The binder covers a stretch of β-sheet and its bordering loops on a bacterial Imm51 family immunity protein. Aromatic side chains and methionines lie across this surface, with acidic residues around it, and the binder meets it mainly through its first two helices.

The target sequence is: CIWGVMKIETYKPFFVNYDDGDEGTLNLYDWDMESRVSVFESLGREGSGYDWDAIARLLASKMGSEKSRSLHFNSEAGMLSVYGPPEILLVLAEKLHNVFCDEQEIASCVSAMGAA

The starting binder is: PSNLERAARAVRRGNRILASIDDETPLEDMIRAGKFQYFLIKSLIREFRENPDPELRREIVRLLEEAAEKLSELAFLIMKKLYQ

Backbone model:
Amino acid sequence: CIWGVMKIETYKPFFVNYDDGDEGTLNLYDWDMESRVSVFESLGREGSGYDWDAIARLLASKMGSEKSRSLHFNSEAGMLSVYGPPEILLVLAEKLHNVFCDEQEIASCVSAMGAA
Amino acid sequence: PSNLERAARAVRRGNRILASIDDETPLEDMIRAGKFQYFLIKSLIREFRENPDPELRREIVRLLEEAAEKLSELAFLIMKKLYQ
């Protein structure tokens, strides 16, 4: 398994990679975004890594300012990328997974982003 | 750590992931690992352009050279698996 060199936790299709005692990374890349592009397009958005970055920031903001402040976002059109403590990234990844799997949750997040 | 240091660490982790790829690795995982590293390399280059820290220059070059070697090896493995 290509992931056996370091700790990798998956909330499909989001990945959290980390070493003990170090910051980790949470990623989603364009290959895995494709299945949700049409949902975002129906909501007037592109469905890119920037959209998932905005959703991730929204979800992180609900975790409290201290935890949210520990996260560092470095996303692109082709990749969601978040750095931070692994335990916080894992919580965020699970929340992102739940949004990814439910079109109504995607719509809710997009609506909340516009209302902010 | 700075975002440049974080990006460098991410590429280093990606190189270790690529080093773990072998003939038993599913084709989809090979492709994902390569694409993941490609985006991380782009992020590292972007961060260095915006914040050129000379103390990290040598390590960044080393990481990018290693990444290029690992991606070339990966391309060979992908071709081999497709040929099967």

Every structure here is modelled, and every outcome comes from comparing predicted interfaces, with nothing measured. Each candidate is built from the best design so far, called the reference, and mutations are always in the binder.

Should R6->K/K35->N be made, recognition of the target is predicted to deteriorate. In the reference, R6 on helix 1 forms a salt bridge with target E23, hydrogen-bonds to target H72 and lies against both H72 and Y83. K35 on helix 2 rests on target Y29. The candidate cannot be placed reliably, and the two mutations' effects cannot be separated.

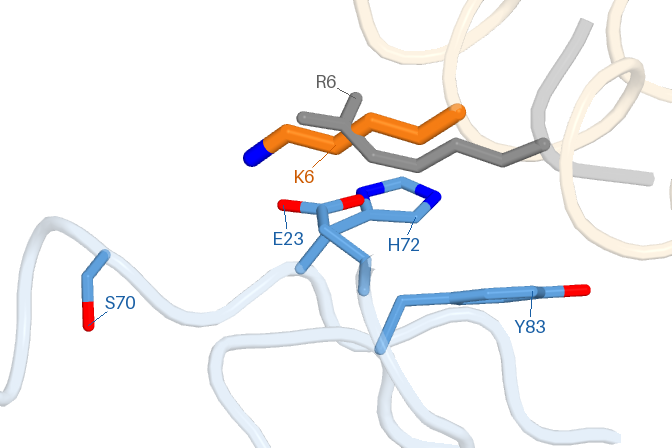
R6->K is shown near target E23, H72 and Y83, with the old side chain gray, the new one orange and target residues blue. Here and below, any dashes link polar atoms that lie close in one sampled model; some don't hold up in repeat predictions, and the text doesn't count them.

Assessed alone, R6->L is predicted to bind less strongly than the reference. No dependable pose emerges, but leucine can supply neither arginine's salt bridge nor its hydrogen bond, which plausibly explains the loss.

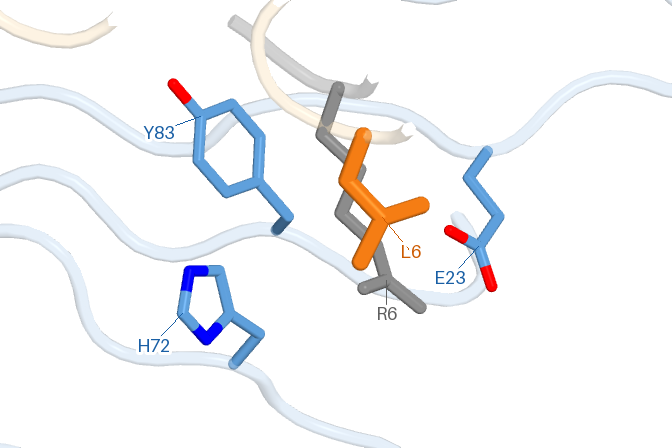
R6->L is shown beside target E23, H72 and Y83.

The predicted outcome for F39->A is a gain in binding. On helix 2, phenylalanine lies against target D30, G78 and M79, whereas alanine touches target Y29. Binder R13 gains a hydrogen bond to the backbone of target N17, although binder I21, K42 and R46 each give up a contact. Removing the ring may let the helices settle better on the sheet. This candidate becomes the reference.

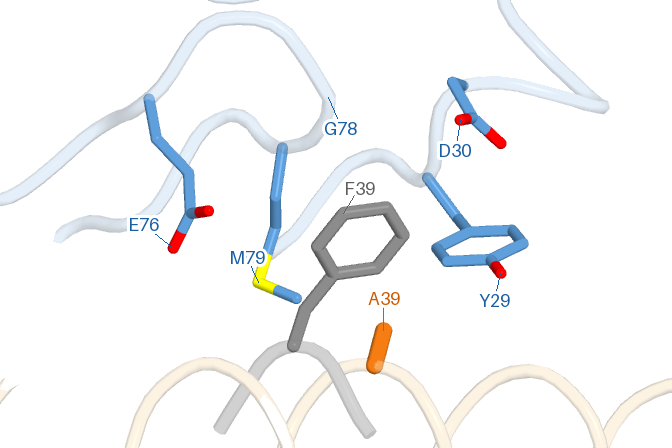
F39->A is shown among target Y29, D30, G78 and M79.

If R32->M is made, recognition is expected to weaken. This helix 2 arginine only grazes target P13, F14 and F15, while methionine reaches target I8. Binder I17 and Y38 also gain packing, so the contacts do not explain the decline.

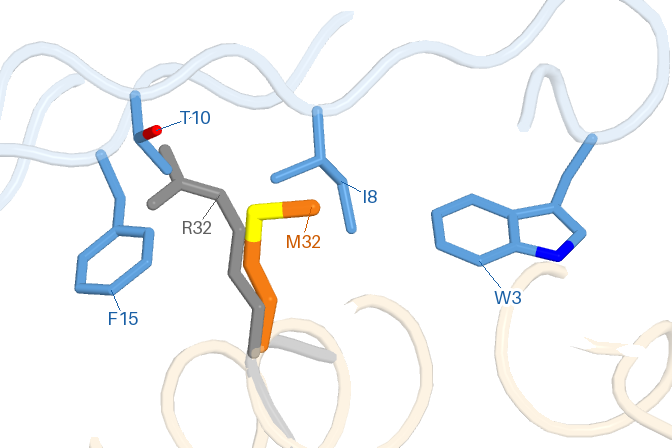
R32->M is shown near target W3, I8 and F15, with the old binder laid onto the new pose.

The K35->R candidate binds less strongly than the reference in the prediction. The lysine now leans on target W31, and the arginine version has no trustworthy pose. Both residues are positive, so side-chain shape or length probably matters here.

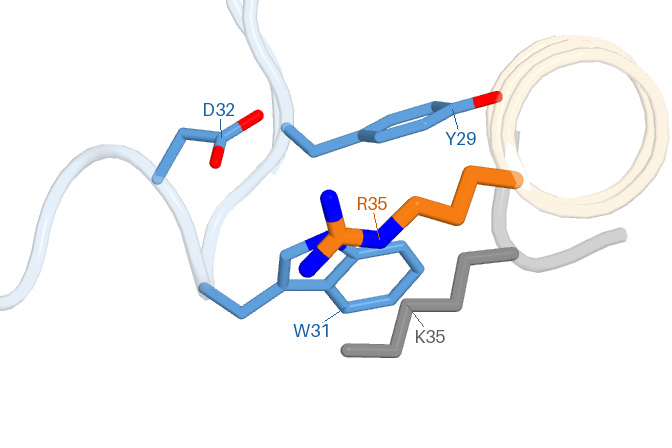
K35->R is shown beside target Y29, W31 and D32.

For R6->T/A33->V/K35->L, the computed binding outcome is a loss. Threonine cannot reproduce R6's salt bridge to target E23, and the helix 2 mutations alter residues that touch target W3 and W31. The new arrangement is uncertain, and any of the three could contribute.

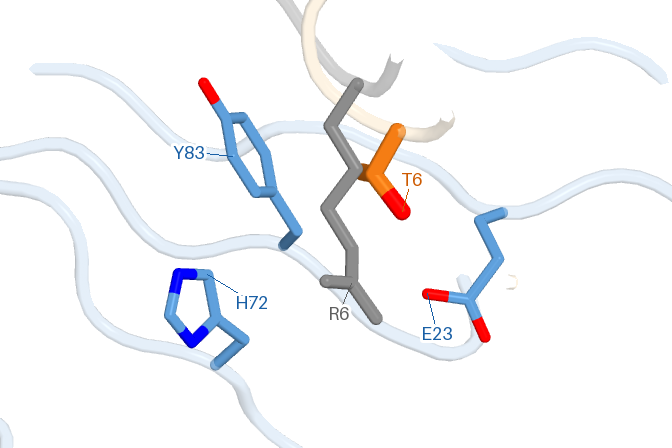
R6->T is shown with target E23, H72 and Y83.

Should R9->E/R13->L be made, predicted recognition deteriorates sharply. R9 has no steady partner, but its helix 1 neighbour R13 hydrogen-bonds to target N17 and the backbone of E23, and lies along target N17, Y18 and D19. Without a reliable pose, the likely explanation is that leucine forfeits those bonds while glutamate brings negative charge toward an acidic loop.

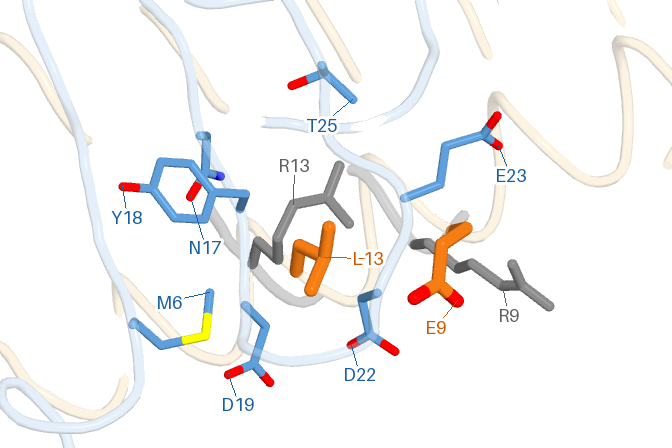
R9->E/R13->L is shown near target N17, D19, D22 and E23.

With R6->N/E47->Y, the binder is expected to hold the target far less strongly than the reference does. Asparagine lacks R6's charge and reach toward target E23, and tyrosine replaces a helix 2 glutamate that hydrogen-bonds to target N74. Either could matter, and the candidate's position is too uncertain to read new contacts.

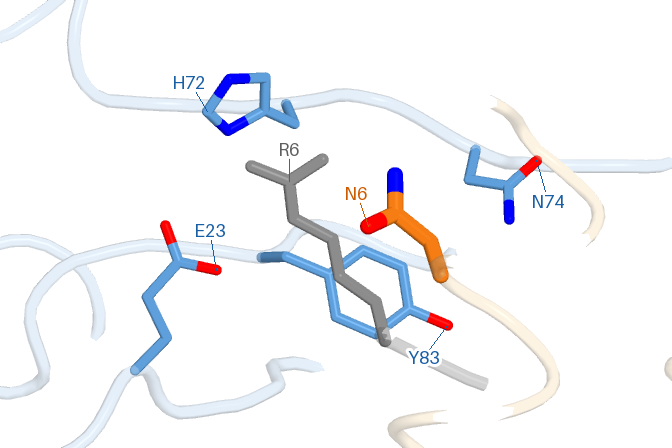
R6->N is shown beside target E23, H72, N74 and Y83.

Against the reference, A7->K/A10->E/I17->L gives a large gain in predicted binding. On helix 1, two alanines that scarcely reach the target give way to longer side chains: K7 forms a salt bridge with target E76, and E10 lies against target T25 and Y83, hydrogen-bonding to the latter. L17 extends isoleucine's contact with target W3 to the hydrophobic I2, V5 and M6. The pose also shifts, and binder R13 gains a hydrogen bond to target T25. No single mutation can take the credit, and all three enter the reference.

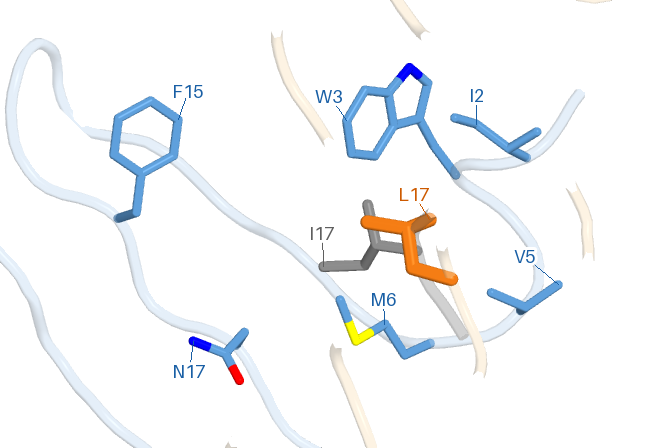
I17->L is shown among target I2, W3, V5 and M6.

If R9->K/D29->Y/K35->H is introduced, recognition is predicted to fall steeply. K9 gains a salt bridge with target D22, and H35 keeps lysine's contact with target W31. At binder position 29, tyrosine touches target C1 and W3 but lacks aspartate's hydrogen bond to W3. That bond may matter, though with packing gained elsewhere the contacts hardly explain so large a drop.

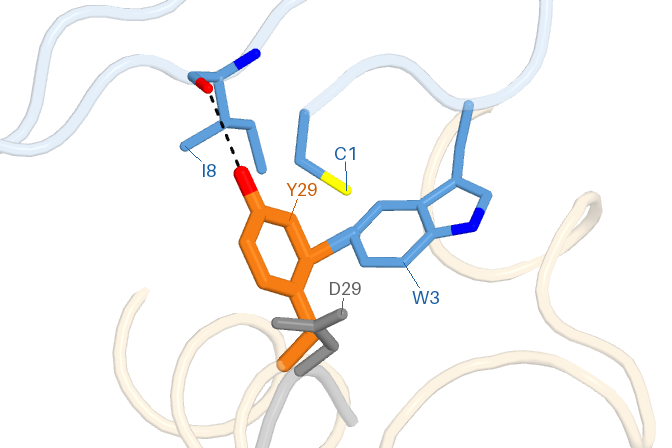
D29->Y is shown near target C1, W3 and I8, with the old binder overlaid on the new pose.

The R9->E/E10->D/R13->G candidate is modelled as binding far less strongly than the reference. E9 sits near the like charge of target D22. Glycine loses R13's hydrogen bonds to target N17 and T25, merely brushes target M6, and may also loosen the helix. D10 still bonds to target Y83 and adds a bond to T25, so the other two mutations are likelier causes.

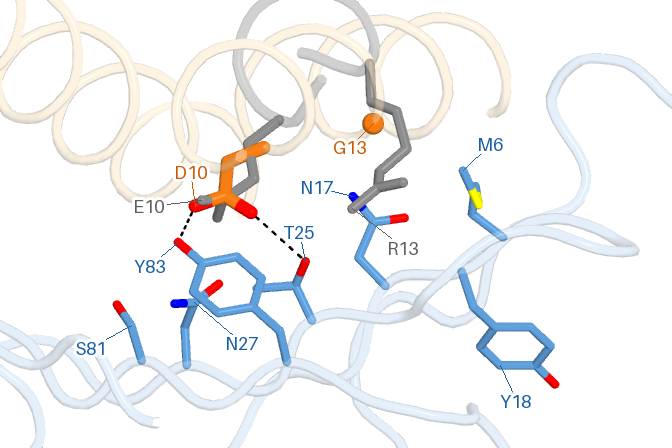
E10->D/R13->G is shown with target M6, N17, T25 and Y83.

The predicted binding outcome for A39->L is a large loss. Alanine nestles against target Y29 and W31, whereas leucine meets Y29 and M79. On the other helix, R6 and R13 lose their respective hydrogen bonds to target H72 and T25. Alanine has now outdone both phenylalanine and leucine, suggesting that bulk here disturbs how the whole binder sits.

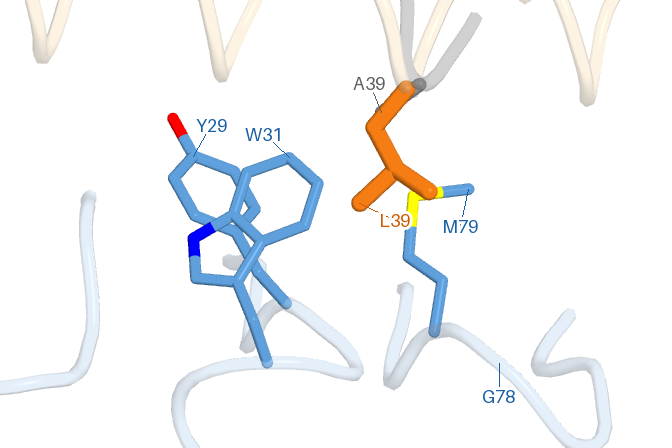
A39->L is shown among target Y29, W31, G78 and M79.

Should R6->L be made in the current reference, recognition is expected to deteriorate greatly. This time the contacts can be read: leucine still rests on target H72 and Y83, but the salt bridge to E23 and the hydrogen bond to H72 are gone. Gains elsewhere fail to compensate, which suggests that arginine's charged tip supplies something packing cannot.

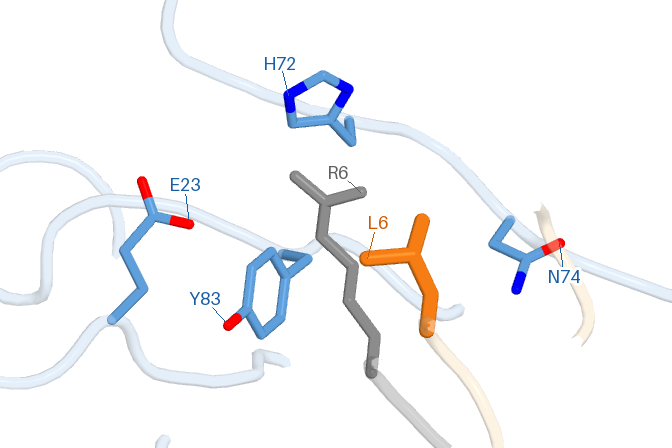
R6->L is shown near target E23, H72, N74 and Y83.

The R6->E/E10->L/R46->Q candidate is predicted to bind much more weakly than the reference, and it finds no convincing pose. Chemically, E6 would repel target E23, L10 could not hydrogen-bond to target Y83, and Q46 on helix 2 would give up a salt bridge with target E76. Their separate costs are unknown.

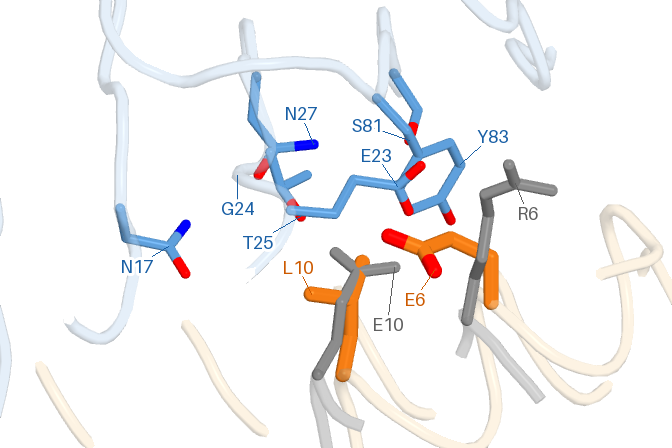
R6->E/E10->L is shown near target E23, T25 and Y83, with the candidate laid onto the earlier design's pose.

For F36->I/L40->H, the computed outcome is a gain in binding. On helix 2, I36 keeps phenylalanine's contacts with target F15 and Y29 and trades W3 for W31. Where L40 has no steady partner, histidine hydrogen-bonds to target Y29 and touches both Y29 and M79, so a polar ring appears to suit this spot. Binder E10 also moves its hydrogen bond from target Y83 to T25, while R13 loses its own to T25. Both mutations are carried forward, their contributions unseparated.

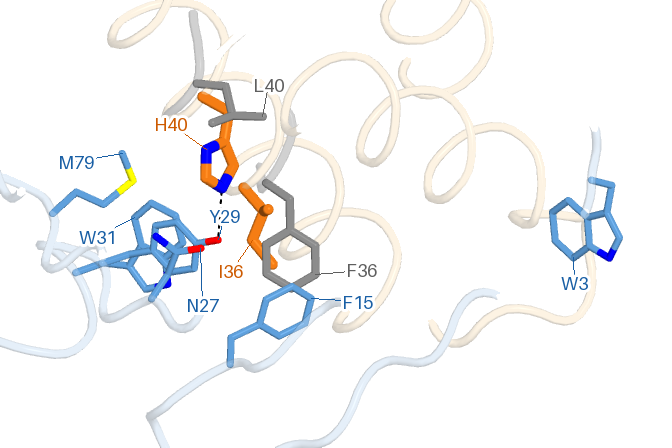
F36->I/L40->H is shown among target F15, Y29, W31 and M79.

If R6->K/E10->L/H40->R is made, predicted recognition worsens markedly. K6 retains the salt bridge with target E23 but not the hydrogen bond to H72. L10 touches target T25 without bonding to it, and R40 only skims the sheet, losing histidine's bond to target Y29. Each mutation removes a hydrogen bond, which may together account for the result.

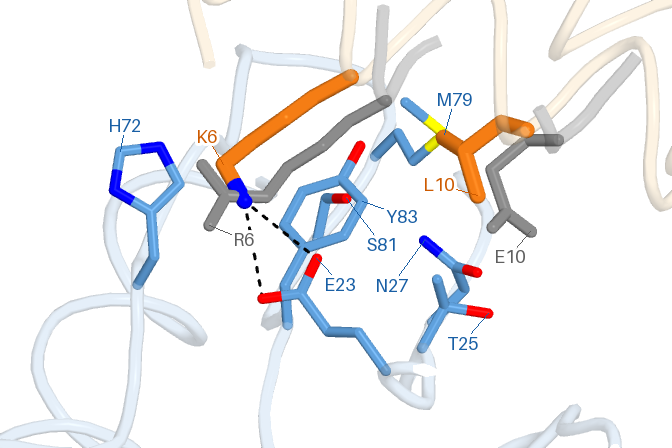
R6->K/E10->L is shown with target E23, T25, H72 and Y83.

The best design overall carries A7->K/A10->E/I17->L/F36->I/F39->A/L40->H. Its interface is modelled with confidence, and it is predicted to bind far better than the starting binder.

Its sequence is: PSNLERKAREVRRGNRLLASIDDETPLEDMIRAGKIQYAHIKSLIREFRENPDPELRREIVRLLEEAAEKLSELAFLIMKKLYQ

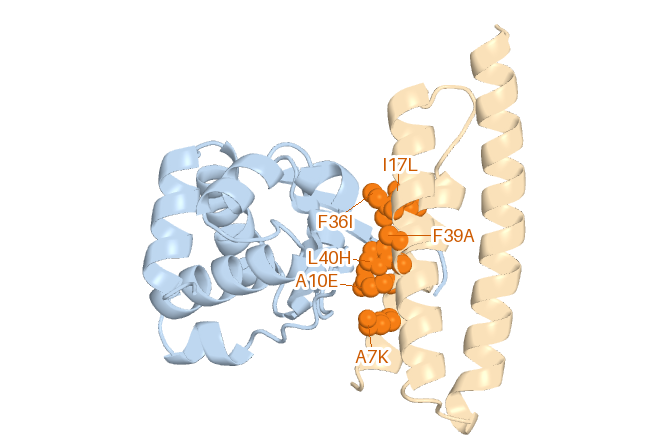
The whole final complex is shown with the target pale blue, the binder pale orange and the side chains that differ from the start as orange spheres.

The predictions favor a binder whose first helix offers long, positive side chains to the target's acidic edge. Binder R6 has the clearest support, joining target E23, H72 and Y83. Binder R13 reaches target N17, D19 and D22, while K7, together with R46 on helix 2, pairs with target E76. A hydrogen-bonding glutamate at binder position 10 and leucine at 17 accompany K7 in the large gain, though L17 is not among the final model's steady contacts.

On helix 2, the predictions favor a close fit around target Y29 and W31: a small alanine at 39, lysine at 35, and hydrophobic I36 paired with hydrogen-bonding H40. They disfavor bulk at binder position 39, replacing R6, methionine at 32 and even arginine at 35. On evidence from combined mutations only, they also disfavor removing R13 or placing an acid at binder position 9, beside target D22.